Student: The target is a nuclear transport factor 2 family protein, and the binder is a nanobody. How does the starting design sit on it?

Target sequence: MIKENDVVKWMEEFRNAWVNKDKDRVLSLFSETKNYYERPFKSATTKEEIQSYWNDIDNLTDITLDYEIYAIENDVACIHWVNKYTYQEKRYHLDGVFMIKFDEFKNCIEFRQWWFME

Starting nanobody: EVQLVESGGGLVQAGDSLRLSCTASGRTSSIATYAWFRQAPGKEREFVSVILPAGLRRDYADSVRGRFSISADSAKNTVYLQMNSLKPEDTAVYYCAVANDSDWYYVDEEDKYGHWGQGTQVTVSS

Folding the sequences together gives this model.
Amino acid sequence: MIKENDVVKWMEEFRNAWVNKDKDRVLSLFSETKNYYERPFKSATTKEEIQSYWNDIDNLTDITLDYEIYAIENDVACIHWVNKYTYQEKRYHLDGVFMIKFDEFKNCIEFRQWWFME
Amino acid sequence: EVQLVESGGGLVQAGDSLRLSCTASGRTSSIATYAWFRQAPGKEREFVSVILPAGLRRDYADSVRGRFSISADSAKNTVYLQMNSLKPEDTAVYYCAVANDSDWYYVDEEDKYGHWGQGTQVTVSS
């Protein structure tokens, strides 16, 4: 059963990978993922598809990710996050939610996201 | 009022490449979503590719994934579609479209986009 510390560990690794633009580390977090929802109604089911969503990470600077775990129910975590970055000299601010389902080995098996840009 | 002008269409042979451009004039949002659709003779217009430049997100119809590449130059208000390994089935009028929002949900549906270009013809001979 997933505990708060398990979710924090996963999210810290995700945050560090994102902030450091470490595509390989991001992809390792999704190595067991069966459904990666890029958006509602669109699930990537292969490693190559998931990898394609992270190809442009090097175009960003000054990346920050802050988050708060709102709930853990069974093996699903609900996480509110705020992401900021600079792209082409403009500052962007995203506010969103992850729903992450974990397996018994604490791997992400389903990843869902909803967000809005300011 | 936003206007979109496509260019770069033409007649090519199977296996060739083409690069389409779509330049926006007028006011577009810095968080706008741009898409390419195409319409072959006698068929319904279909989704090809989409990009949300500010969100670093892009996607493709399965029929073109791996062959087509979408990109943007926000400084020039221009979106590009690089079309490689062209097939006769890619023959169509290609349309650029824009939505002045970053909603990343129904990006492959025509109804999302409020502004459309006039289209550019791409013809691929065998």

Tutor: Mostly through CDR2 and CDR3, with numbering sequential along each chain instead of an antibody scheme. In CDR2, Arg57, Arg58 and Asp59 form salt bridges with the target's Glu38, Asp56 and Arg39, respectively. In CDR3, Trp104 lies against the target's Arg39 and Trp115, while Tyr105 and Tyr106 cover the target loop containing Pro40 and Phe41. All the structures and binding outcomes here come from computation, not from experiment.

Student: What happens in the first trial, arginine 57 to tyrosine in CDR2?

Tutor: Predicted binding is much weaker. Arg57 pairs with the target's Glu38 and rests on its Trp115, whereas the tyrosine variant cannot be placed with confidence. A rigid, neutral ring may be a poor substitute for a flexible, positive side chain here.

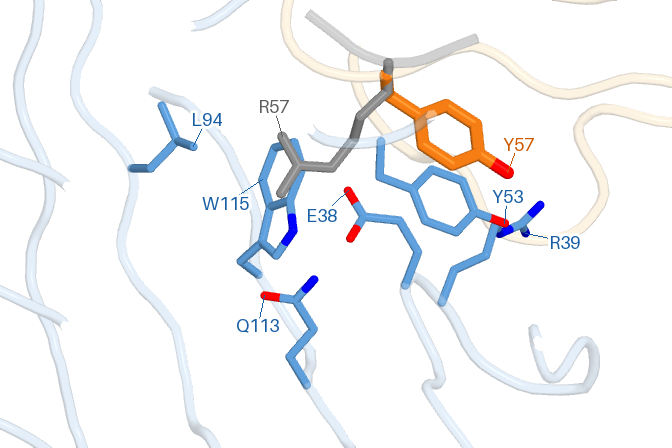
Arginine 57 to tyrosine near target Glu38 and Trp115, with the old side chain gray, the new one orange and target residues blue. Only one of the repeated predictions is pictured each time, with dashes for its possible hydrogen bonds; a bond that most other predictions lack is treated as absent in the text.

Student: What about tyrosine 105 to valine together with aspartate 108 to glutamate, both in CDR3?

Tutor: The pair is predicted to improve binding. Tyr105 touches the target's Pro40 and hydrogen-bonds to the backbone of its Trp115; valine gives up that bond but nestles against both Pro40 and Phe41. Asp108 has no lasting contact, while the longer glutamate reaches the target's Arg39 for a salt bridge. This trial cannot divide the credit, and both mutations go into the best design so far.

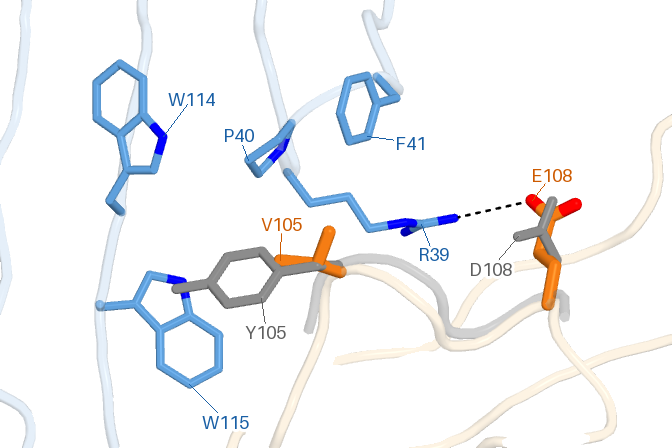
Tyrosine 105 to valine and aspartate 108 to glutamate, with target Arg39, Pro40, Phe41 and Trp115.

Student: And if that design takes glutamate 108 to tryptophan?

Tutor: That is computed to be unfavorable. The salt bridge to the target's Arg39 disappears, and tryptophan only grazes that residue. Aromatic rings can stack on arginine, but here the negative charge seems to be worth more.

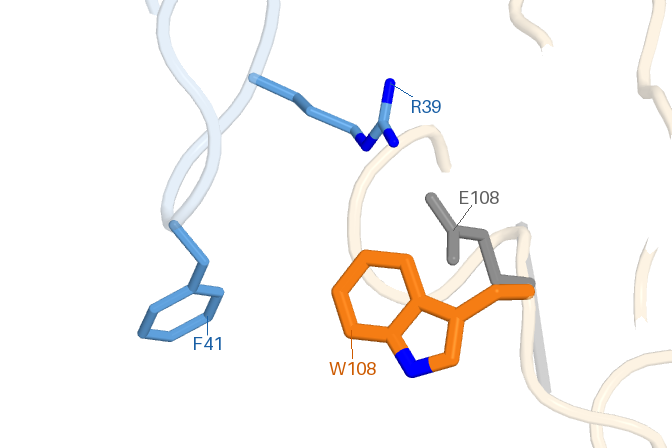
Glutamate 108 to tryptophan, beside target Arg39 and Phe41.

Student: How does glutamate 109 to aspartate fare, one position along CDR3?

Tutor: Predicted binding is stronger, so Asp109 joins the best design so far. Neither side chain makes steady contact with the target, and the contacts therefore offer no explanation. An effect on the loop's shape is conceivable, but that is a guess.

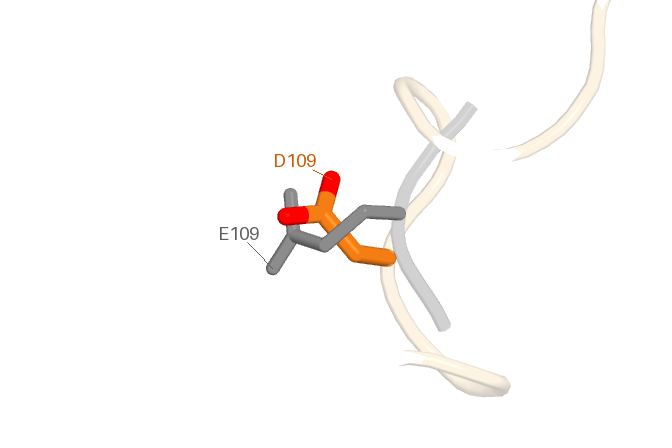
Glutamate 109 to aspartate, with no target residue near enough to draw.

Student: Back in CDR2, what does alanine 54 to leucine do?

Tutor: It is predicted to impair binding severely. Ala54 just brushes the target's Tyr92 and Met117, while leucine brushes Tyr87 instead. In the binder's framework, Arg65 also loses contact with the target's Glu49. The extra bulk may displace the nanobody without finding a pocket to fill.

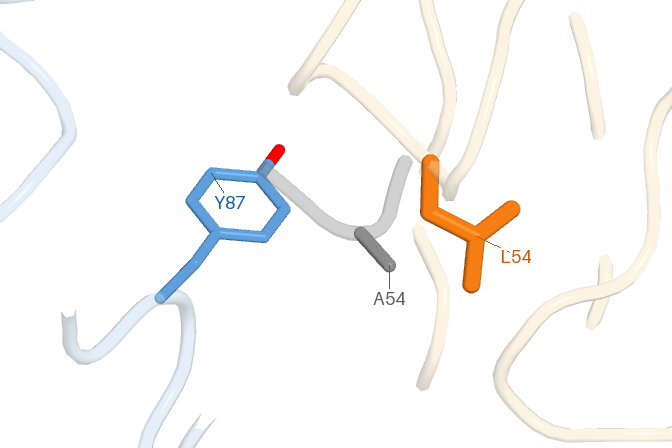
Alanine 54 to leucine near target Tyr87, with the old binder laid onto the new pose.

Student: And its neighbor, glycine 55 to methionine?

Tutor: Predicted binding is weaker. The backbone of Gly55 hydrogen-bonds to the target's Tyr85. Methionine loses that bond, although it packs against the target's Trp115 and Met117, and the binder's Trp104 gains packing on target Glu38. Glycine permits backbone shapes that other residues resist, which may be what the bond requires.

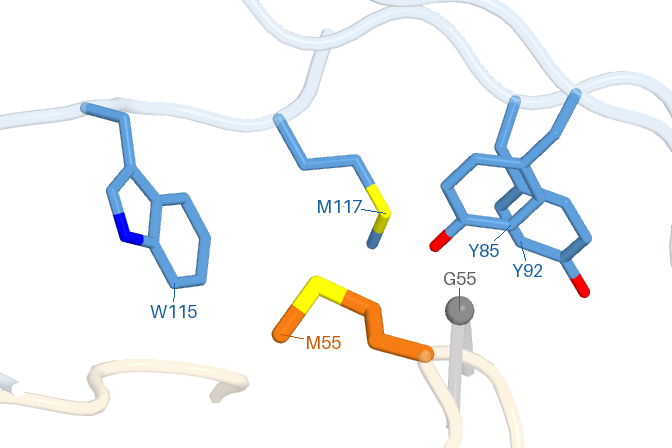
Glycine 55 to methionine, among target Tyr85, Tyr92, Trp115 and Met117.

Student: What comes of arginine 57 to histidine?

Tutor: The mutation is predicted to be harmful. In the best design so far, Arg57 hydrogen-bonds to the target's Tyr85 and lies on its Trp115. Histidine does the same, so these contacts do not account for the drop. Like tyrosine, though, it lacks arginine's flexibility and dependable positive charge.

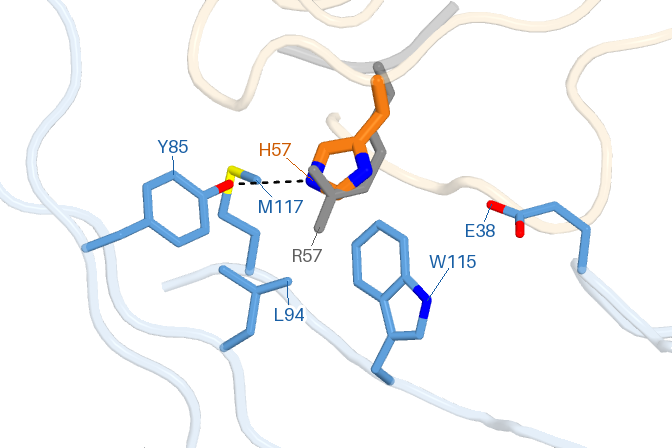
Arginine 57 to histidine, with target Glu38, Tyr85 and Trp115.

Student: Suppose the mutation is glutamate 108 to aspartate, restoring the starting residue?

Tutor: Predicted binding is weaker. Aspartate has the same charge but is one carbon shorter, and the salt bridge to the target's Arg39 is lost. The binder's Arg65 also leaves target Glu49. This suggests that reach matters alongside charge, and that Glu108 contributed to the earlier paired gain.

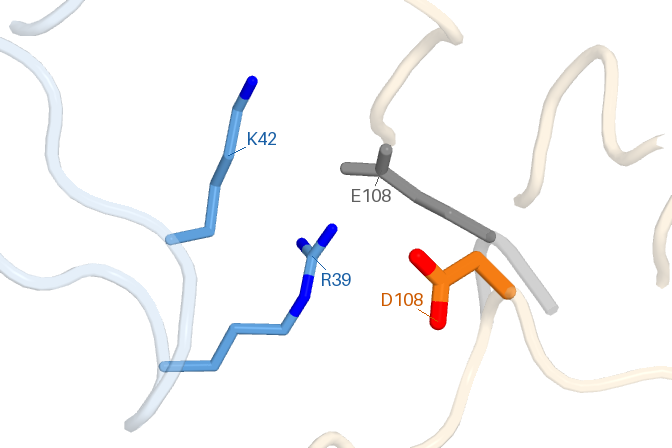
Glutamate 108 to aspartate, near target Arg39 and Lys42.

Student: How about alanine 54 to serine with aspartate 59 to serine, both in CDR2?

Tutor: Together they are computed to be highly unfavorable. No reliable binding arrangement emerges. Ala54 has only glancing contacts, but Asp59 forms a salt bridge with the target's Arg39 and both hydrogen-bonds to and packs against its Tyr53. Removing that acid is a plausible cause, though the effect of Ser54 cannot be separated out.

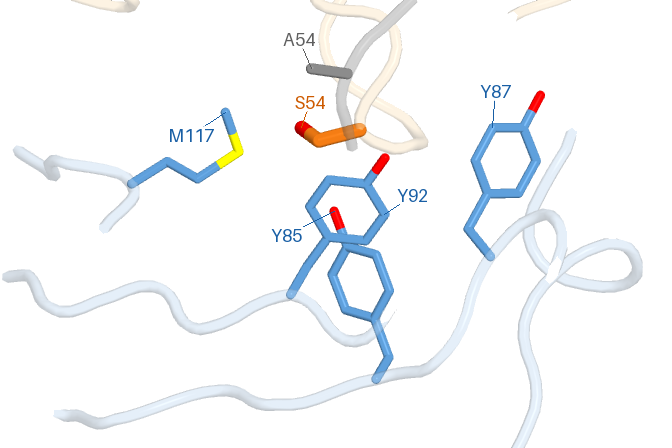
Alanine 54 to serine, with target Tyr85, Tyr87, Tyr92 and Met117.

Student: What about glycine 55 to alanine with aspartate 59 to glutamate?

Tutor: Predicted binding is far weaker. Glu59 keeps the salt bridge to the target's Arg39 and the hydrogen bond to its Tyr53, and also touches its Lys42. Ala55 rests on the target's Trp115 but, like methionine, loses the backbone bond to Tyr85. That loss may matter, or the longer acid may strain the fit.

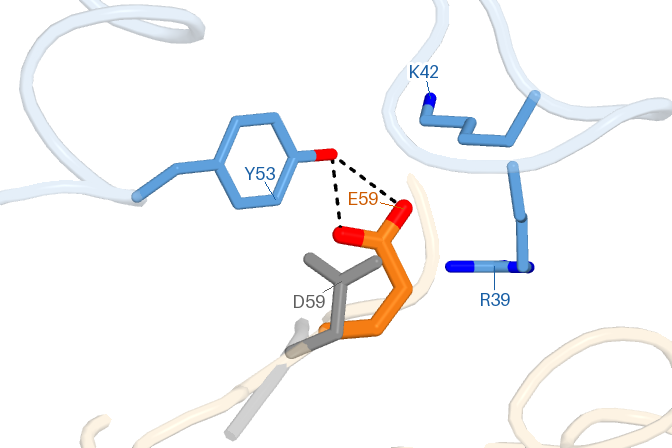
Aspartate 59 to glutamate, with target Arg39, Lys42 and Tyr53.

Student: And aspartate 59 to tyrosine with tyrosine 106 to phenylalanine, in CDR2 and CDR3?

Tutor: This combination is predicted to be very harmful. Phe106 sits on the target's Phe41 just as tyrosine does. Tyr59 leans on the target's Arg39, without the salt bridge or the contacts with Tyr53. Some new contacts appear elsewhere, but the framework's Asp62 and Arg65 lose hold of the target's Lys42 and Glu49, respectively. The contacts point toward position 59, without isolating it.

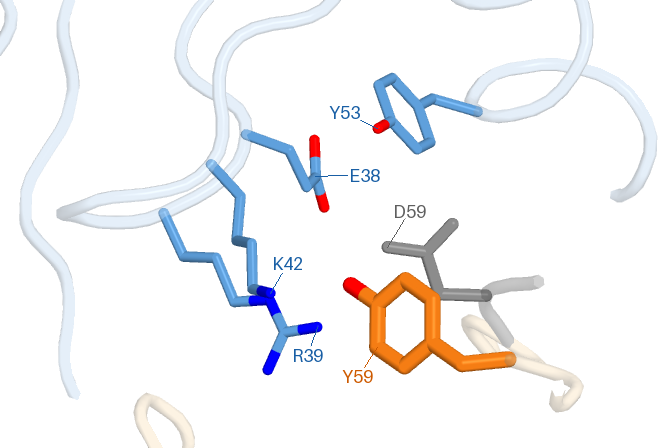
Aspartate 59 to tyrosine, with target Glu38, Arg39, Lys42 and Tyr53.

Student: What is the result of tryptophan 104 to phenylalanine in CDR3?

Tutor: Predicted binding becomes much weaker. Both rings pack against the target's Arg39 and Trp115. However, Trp104 also hydrogen-bonds to the target's Glu38 and, through its backbone, to Arg39, and both bonds vanish. Phenylalanine is smaller and has no ring NH to donate, so an aromatic face alone appears insufficient.

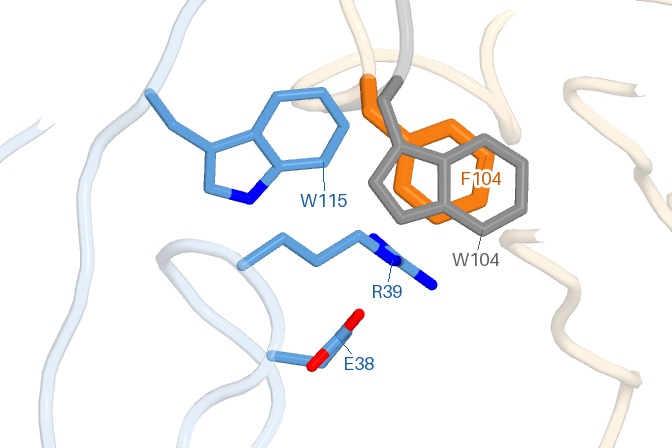
Tryptophan 104 to phenylalanine, with target Glu38, Arg39 and Trp115.

Student: What does aspartate 59 to arginine do?

Tutor: It is predicted to impair binding greatly. In place of Asp59's links to the target's Arg39 and Tyr53, there is no trustworthy pose at all. A bulky positive side chain would face the target's own positive Arg39, so repulsion and crowding are likely reasons. This time the effect belongs to position 59 alone.

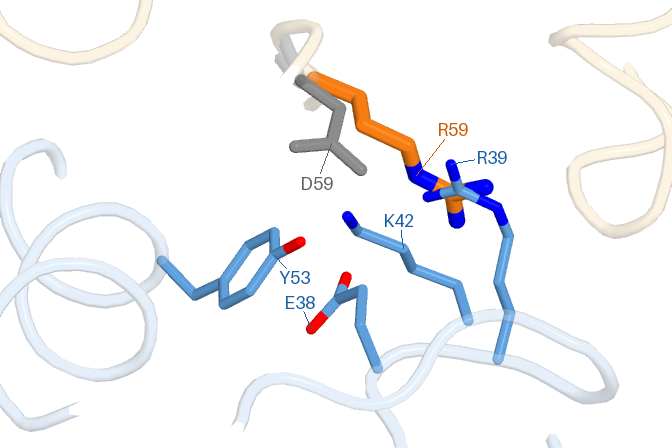
Aspartate 59 to arginine near target Arg39, Lys42 and Tyr53, with the variant laid onto the earlier design's pose.

Student: How does glycine 55 to tryptophan fare alongside tyrosine 106 to phenylalanine?

Tutor: The pair is computed to be strongly unfavorable. Phe106 again stays on the target's Phe41. Trp55 packs against the target's Trp115 and Met117, but the backbone bond to Tyr85 is gone. That echoes methionine and alanine at this position, although a cost from Phe106 remains possible.

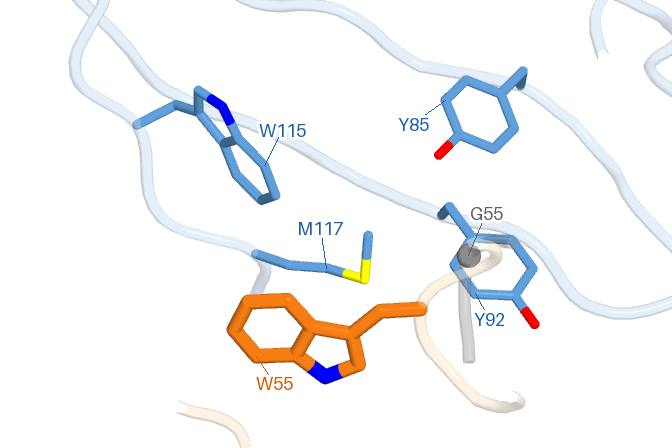
Glycine 55 to tryptophan, among target Tyr85, Tyr92, Trp115 and Met117.

Student: And alanine 54 to isoleucine with tyrosine 106 to glutamate?

Tutor: Predicted binding is much weaker. The model finds no convincing placement for this variant. Isoleucine adds bulk where Ala54 skims the target's Tyr92 and Met117, and glutamate puts a charge where Tyr106 covers the target's hydrophobic Phe41. Either could be responsible.

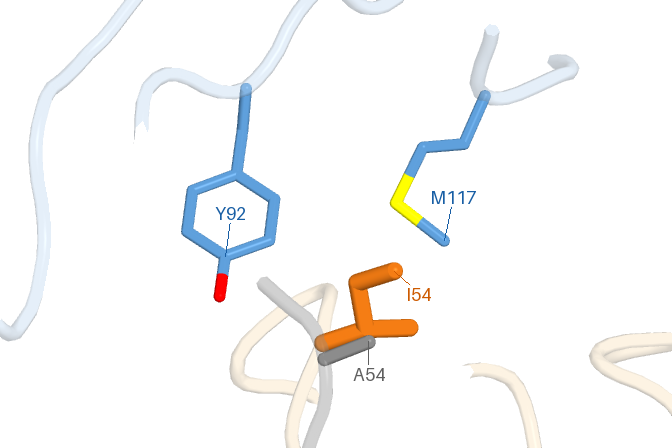
Alanine 54 to isoleucine, near target Tyr92 and Met117.

Student: What about arginine 58 to histidine in CDR2?

Tutor: That mutation is predicted to be harmful. Arg58's salt bridge with Asp56, on a target helix, becomes a hydrogen bond from histidine. A mostly neutral ring probably holds that acid less well, and a new hydrogen bond from Ser30 in CDR1 to the target's Lys90 does not make up the difference.

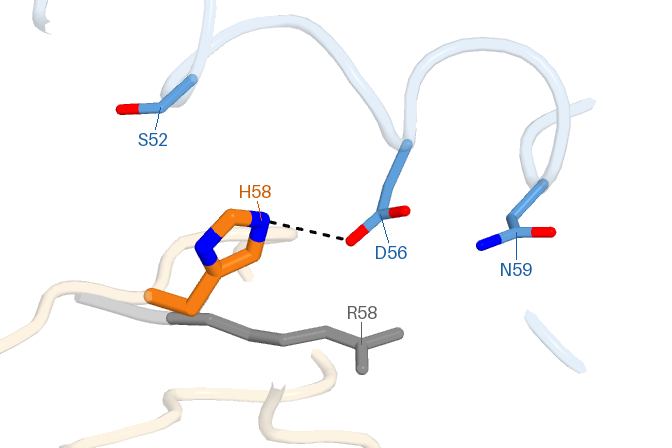
Arginine 58 to histidine, with target Ser52, Asp56 and Asn59.

Student: What happens with valine 105 to aspartate plus glutamate 108 to aspartate?

Tutor: They are predicted to impair binding sharply. Asp105 keeps Val105's contact with the target's Pro40 but loses Phe41, and Asp108 only skims the target's Arg39 instead of pairing with it. The drop is larger than with Asp108 alone, suggesting that a charge suits this hydrophobic loop poorly.

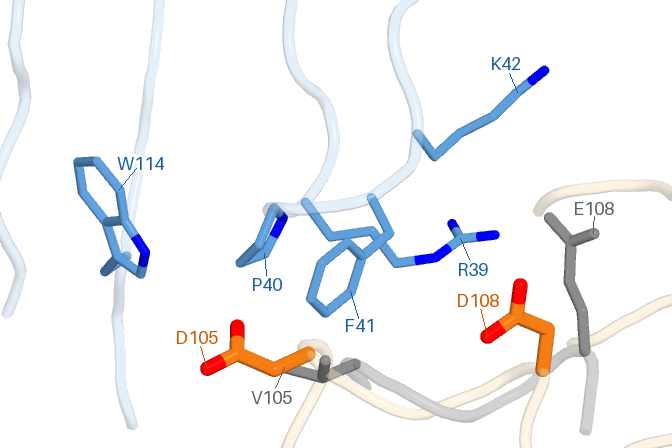
Valine 105 to aspartate and glutamate 108 to aspartate, with target Arg39, Pro40, Phe41 and Lys42.

Student: And leucine 52 to isoleucine in CDR2?

Tutor: Predicted binding is stronger, and Ile52 is kept. Leu52 lies on the target's Trp115 in the starting design, but by now neither residue at this position touches the target steadily. Elsewhere, the binder's Trp104 gains packing on target Glu38, and its Glu108 gains a salt bridge with target Lys42. Isoleucine's branching nearer the backbone may adjust the loops indirectly.

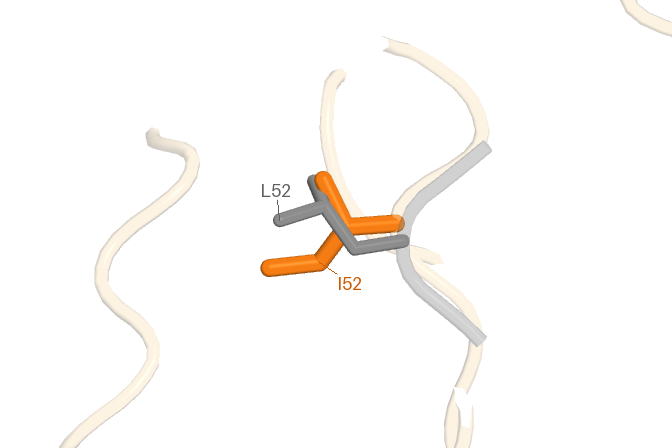
Leucine 52 to isoleucine, with no target residue close enough to show.

Student: Which design comes out best overall?

Tutor: The one combining leucine 52 to isoleucine, tyrosine 105 to valine, aspartate 108 to glutamate and glutamate 109 to aspartate. Its predicted binding is much stronger than the starting design's, and its interface is modelled with confidence.

Final nanobody: EVQLVESGGGLVQAGDSLRLSCTASGRTSSIATYAWFRQAPGKEREFVSVIIPAGLRRDYADSVRGRFSISADSAKNTVYLQMNSLKPEDTAVYYCAVANDSDWVYVEDEDKYGHWGQGTQVTVSS

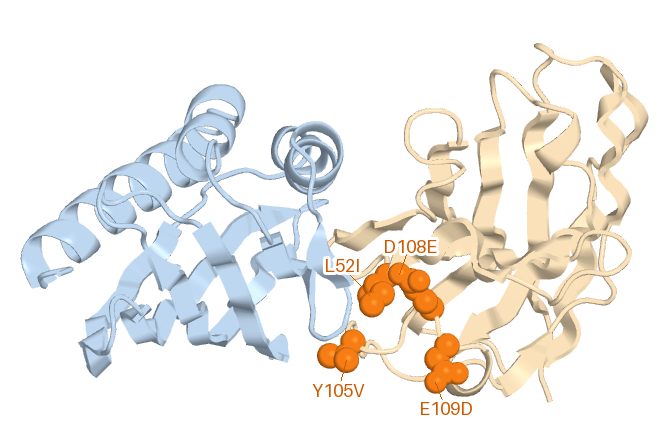
The whole final complex, with the target pale blue, the binder pale orange and side chains that differ from the start as orange spheres.

Student: So what does this target want from a binder?

Tutor: The predictions favor surrounding the target's Arg39 with a short acid at binder position 59, a longer acid at 108 that also reaches target Lys42, and tryptophan at 104, which bonds to target Glu38 and lies on Trp115. The target's Pro40 and Phe41 appear to suit nonpolar cover, supplied by Val105 and the ring of Tyr106.

In CDR2, they favor a small alanine at 54, glycine at 55 for backbone bonds to the target's Tyr85 and Tyr92, and arginines at 57 and 58, facing the target's Trp115 and Asp56. Ile52 and Asp109 are predicted to be helpful without steady contacts of their own. The changes to avoid are added bulk at 54 or 55, rings in place of those arginines, a positive charge at 59, a smaller ring at 104, an acid at 105 and a shorter acid at 108.